# Substitutions in a minibinder against a Streptomyces DUF4232 protein

The target was a DUF4232 domain-containing protein from Streptomyces.

Target sequence: MRIATRFASRTAASSMVVAAALALVGFQAAGQTASAATTKASSVVTCTTANTKLTVTEVSRPINHLLLKATNTGSKPCYAYIAPFLRAGADAQAPLSWAEETTPQAVVTLKPGQSAYAGITTYSPDGEGGAKEKTLGVFFTDRKGSATAKEKTLKLPNGGVFFNSAATVTYWQDNAADALSW

Starting binder sequence: QKLDNSDFAEIMFKLLGLAKKYIKKDKKEFKEVIKKMRKVIKKYAKQHPKDAKDYVNPFIKQIKKLEKAA

All structures and changes in binding described here were predicted, not measured.

## S6N, F13Q and K53A

On binder helix 1, S6 lay against target K132, V161 and F162 and hydrogen-bonded to the F162 backbone, while F13 touched target Y123, P125 and F162. K53, on helix 3, had no steady contact. Once S6N, F13Q and K53A were introduced, the design became a tighter binder in the prediction, and the new baseline.

N6 kept the serine's contacts, and A53 stayed off the target. Q13 still touched F162 and added a hydrogen bond to the backbone of target G127, though binder N5 lost target Y123. The new bond plausibly helped, but this variant alone could not apportion credit.

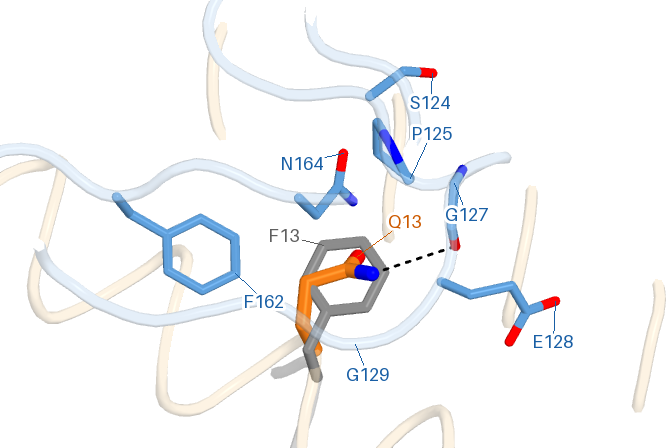
F13Q near target P125, G127 and F162, with the old side chain gray, the new one orange and target residues blue. Dashes in these pictures mark polar contacts in a single prediction; a bond that most other predictions lack is treated as absent in the text.

## G17D

G17, farther along helix 1, made no lasting contact. In our computational screen, G17D was predicted to strengthen binding, and it was carried forward.

The aspartate rested against target E128 and hydrogen-bonded to the G129 backbone. Binder Q13 also picked up target E128 and N164, and binder L16 reached target P125. Anchoring this loop apparently outweighed any repulsion between the two acids.

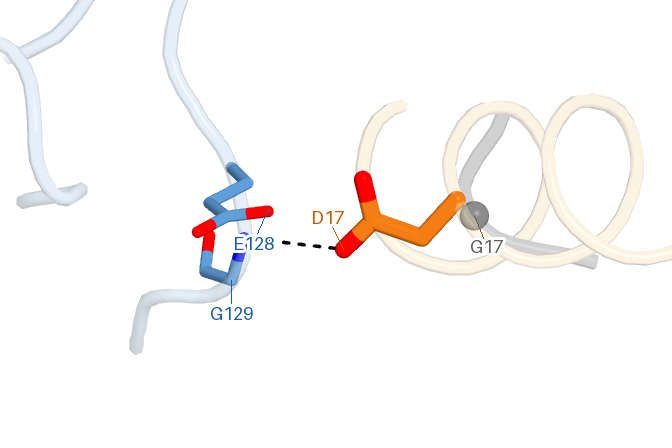
G17D beside target E128 and G129.

## Q13F

This substitution restored phenylalanine where Q13 hydrogen-bonded to target G127 and N164 and touched E128 and F162. From what the model said, Q13F likely diminished binding greatly.

The ring settled against target Y123, P125 and F162, but both hydrogen bonds vanished, as did the loop contacts of binder L16 and D17. Glutamine, which stayed, seemed to hold the loop where its neighbors could reach it.

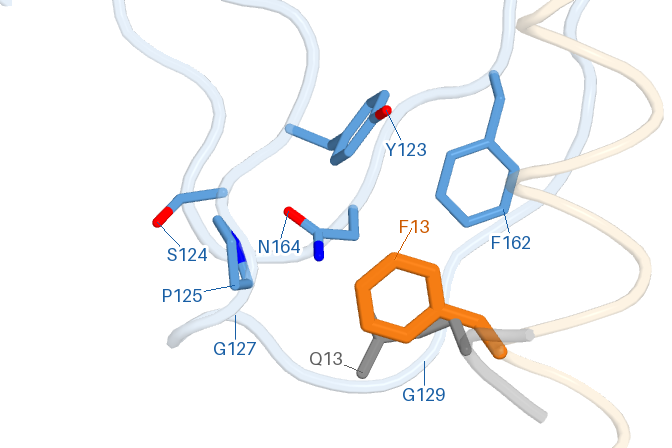
Q13F among target Y123, P125, G127, F162 and N164.

## D4S, N6G and D7N

Binder D4, in the loop before helix 1, and D7, on the helix, both formed salt bridges with target K132. N6 sat against target K132, V161 and F162. Owing to D4S, N6G and D7N, the modelled complex weakened sharply, and the set was dropped.

S4 and G6 only grazed the target, while N7 held K132 by a hydrogen bond. Lost charge pairing, lost packing and glycine's poor helix propensity could each have contributed.

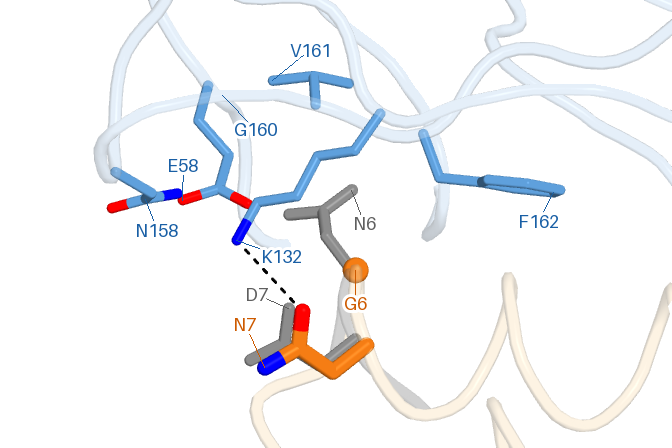
N6G and D7N near target K132, V161 and F162.

## E10K

E10, on helix 1, hydrogen-bonded to the backbone of target K132 and leaned on F162. I'd call E10K a predicted loser for binding the target, and it was not kept.

Lysine preserved the F162 contact but not the bond. It cannot accept a hydrogen bond as glutamate can, and its positive charge was probably unwelcome near K132.

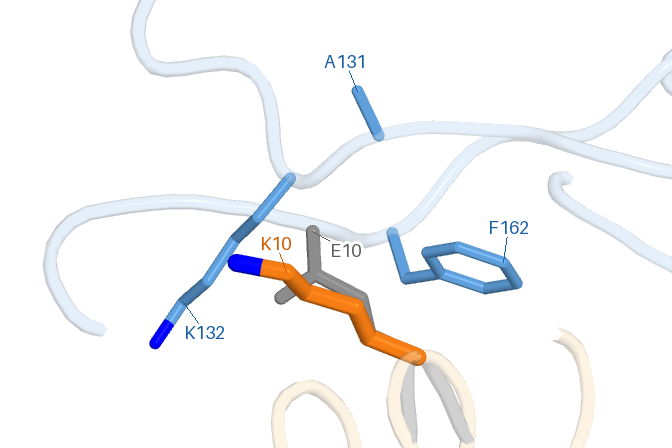
E10K beside target A131, K132 and F162.

## A9L

The methyl group of A9, on helix 1, nestled against target Y123 and F162. Relative to the baseline, A9L made the design a far poorer predicted binder.

Leucine touched the same rings, but binder F59 lost Y123. New hydrogen bonds from binder N6 and K20 to the target backbone did not compensate. The extra bulk probably disturbed a close fit, and alanine remained.

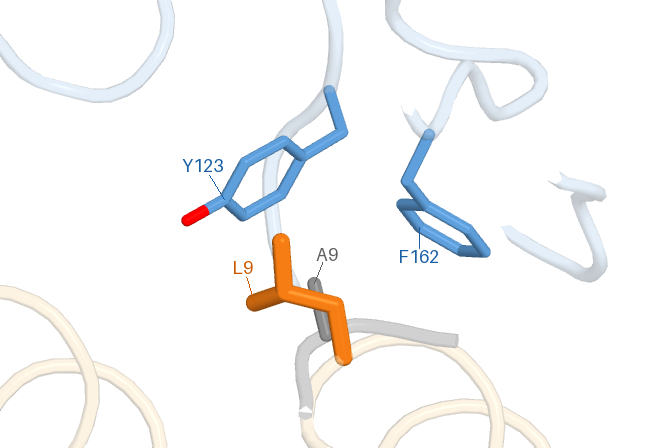
A9L against target Y123 and F162.

## L16V

L16, on helix 1, rested on target P125. Once L16V was introduced, the design became a weaker binder in the model, so leucine was retained.

Valine scarcely reached the proline, and binder D17 slipped off target E128. On helix 3, Q62 moved its hydrogen bond from target D126 to the P125 backbone, and binder K65 paired with D126. Leucine's longer reach seemed worth more than these rearrangements.

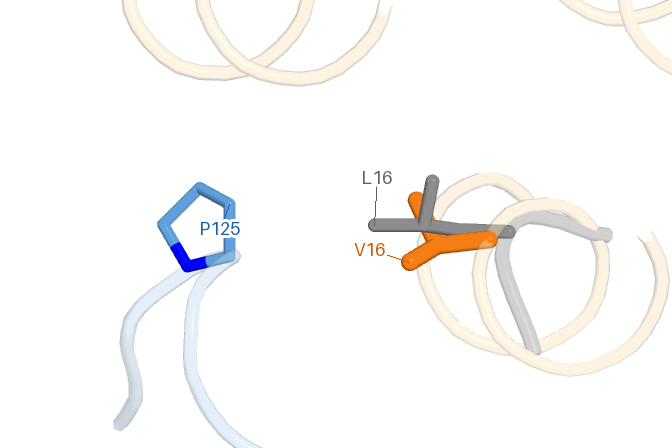
L16V next to target P125.

## Q13N, D17S and K20R

Binder Q13 and D17 held the target's G127–G129 stretch, with Q13 also reaching F162 and N164. K20, on the same helix, merely brushed target P125 and G127. In our computational screen, Q13N, D17S and K20R together were predicted to weaken binding severely, leaving the baseline unchanged.

N13 kept F162 and N164 but lost G127, and S17 lost the bond to G129. R20 bonded to the P125 backbone and formed a salt bridge with target E128. The shortened side chains may have fallen short of the loop, though neither was tested alone.

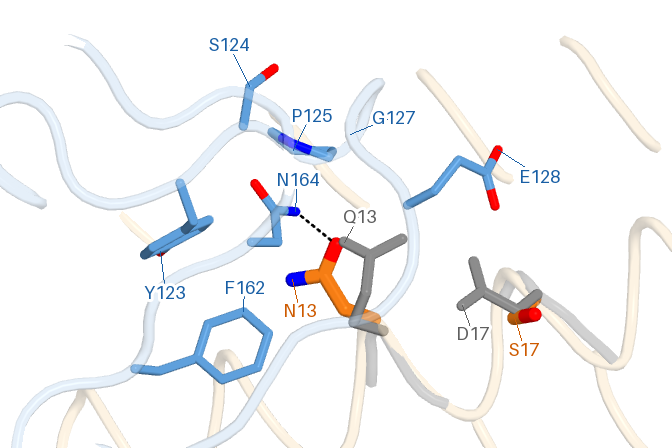
Q13N and D17S near target G127, E128, F162 and N164.

## D51N

D51, in a binder loop, had touched target R61 and I63 in the starting design but had no steady partner in the baseline. From what the model said, D51N likely had no appreciable effect on binding.

Asparagine found no partner either, suggesting that this charge mattered little by then. The substitution was not adopted.

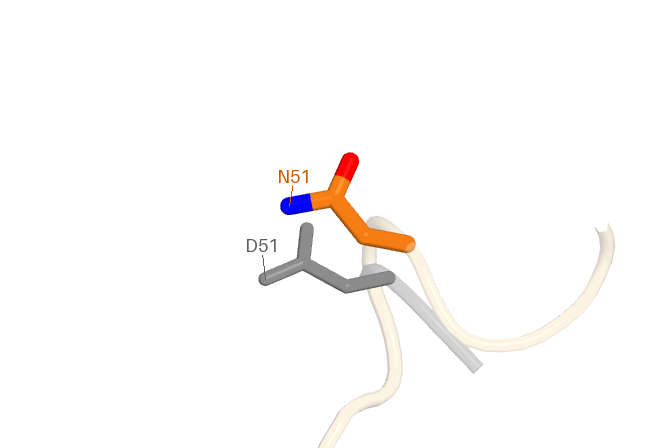
D51N, with no target residue close enough to be drawn.

## D4W

Here tryptophan replaced the binder loop aspartate that paired with target K132. Owing to D4W, the predicted complex weakened greatly, and D4 stayed.

Tryptophan made no stable contact, and binder E10 lost its bond to the K132 backbone. Removing the salt bridge may have loosened this whole end of the interface.

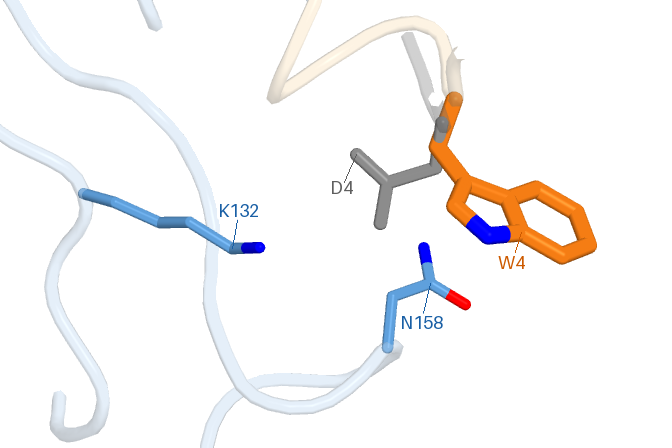
D4W near target K132 and N158.

## E10L, Q13E and D54T

Binder E10 bonded to target K132, Q13 bonded to target G127 and N164, and D54, on helix 3, touched target I63. I'd call E10L, Q13E and D54T together a heavy loser for predicted binding, and none was kept.

The variant could not be placed reliably on the target, so contacts offered no explanation. Chemically, position 10 had lost its hydrogen-bond acceptor and position 13 its donor.

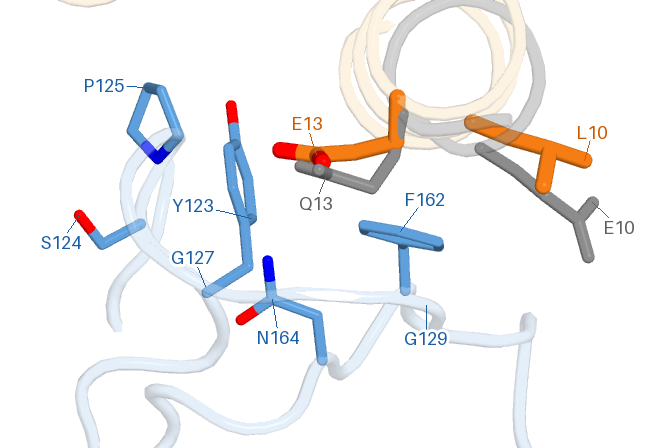
Q13E and E10L with target Y123, P125, G127, F162 and N164.

## D4H

Histidine was next to replace binder D4 and its salt bridge to target K132. Relative to the baseline, D4H made the design a poorer binder in the calculation, and it was set aside.

Histidine found target N158, but binder N6 lost target K132 and binder L16 lost target P125. The penalty was milder than with tryptophan, yet both results suggested a preference for negative charge here.

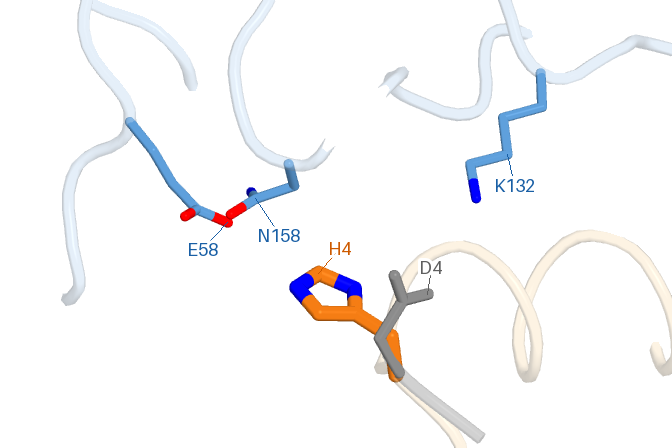
D4H near target E58, K132 and N158.

## A9F

This variant put an aromatic ring where binder A9 met target Y123 and F162. Once A9F was introduced, the design became a much weaker predicted binder, and the baseline stood.

Phenylalanine touched both rings and added target N64. However, binder E10 and Q13 lost their bonds to target K132 and N164, respectively, and binder D17 left target E128. As with leucine, bulk here appeared to cost contacts elsewhere.

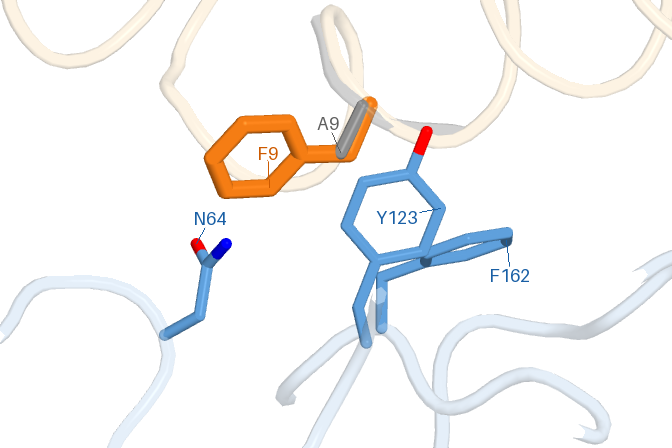
A9F among target N64, Y123 and F162.

## K20R

Binder K20, which only skimmed target P125 and G127, was now changed alone. In our computational screen, K20R was predicted to strengthen binding, and it joined the baseline.

Arginine hydrogen-bonded to the backbones of both residues, probably because its broad guanidinium group could span two carbonyls. This suggested that the earlier loss with Q13N, D17S and K20R arose from one or both of the accompanying substitutions.

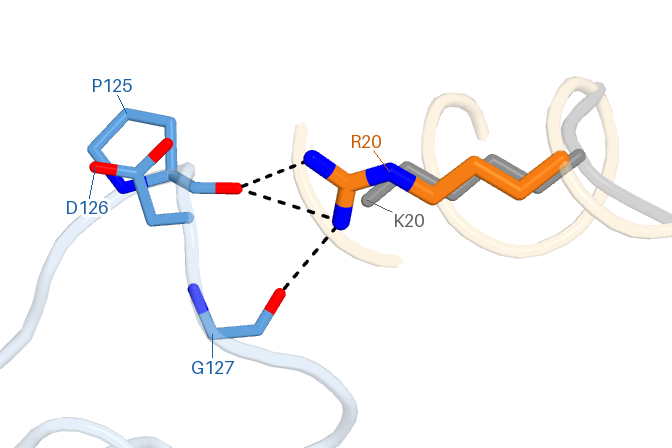
K20R beside target P125, D126 and G127.

## A9Y, E10Q and D54F

Binder A9 lay against target Y123 and F162, E10 engaged target K132 and F162, and D54 touched target I63. From what the model said, A9Y, E10Q and D54F together likely diminished binding drastically, and they were discarded.

No trustworthy binding arrangement emerged, so there were no contacts to interpret. Crowding by tyrosine would fit the other results at position 9, but its share could not be separated.

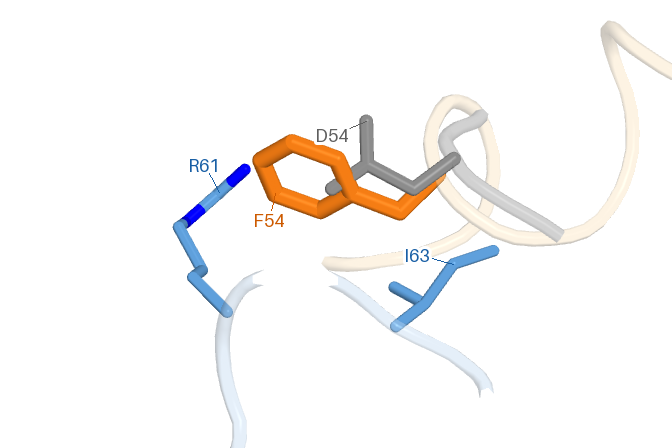
D54F near target R61 and I63, with the variant laid onto the baseline's pose.

## The final design and what the target wants

The best design carried S6N, F13Q, G17D, K20R and K53A. It was predicted to bind far better than the starting design, with a confidently modelled interface.

Final binder sequence: QKLDNNDFAEIMQKLLDLARKYIKKDKKEFKEVIKKMRKVIKKYAKQHPKDAADYVNPFIKQIKKLEKAA

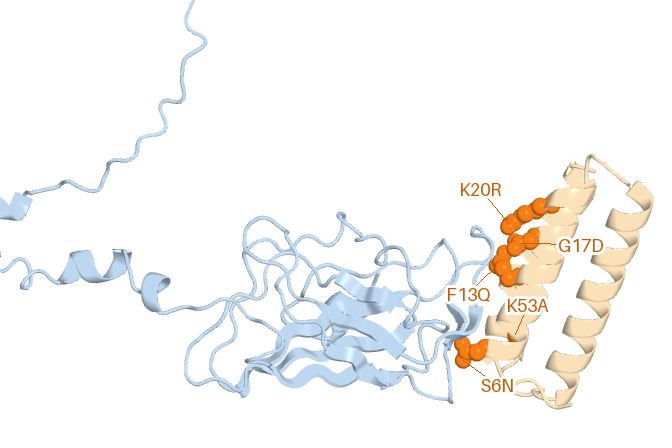
The final complex, with the target pale blue, the binder pale orange and side chains that differ from the start as orange spheres.

The predictions favored a helix 1 that hydrogen-bonded to the backbone of the target's P125–G129 loop, through glutamine at 13, aspartate at 17 and arginine at 20, with leucine at 16 resting on the proline. Near target K132 they favored acidic binder residues at 4 and 10. Binder D7 and N6 also engaged this region, though neither was tested alone. Position 9 did best as a small alanine against target Y123 and F162.

Helix 3 completed the modelled interface, with D54 and Y55 on target I63 and binder P58, F59 and Q62 around target P125, but its preferences went largely untested. The predictions argued against bulk at 9, phenylalanine at 13, lysine at 10, the shorter valine at 16 and giving up the acid at 4.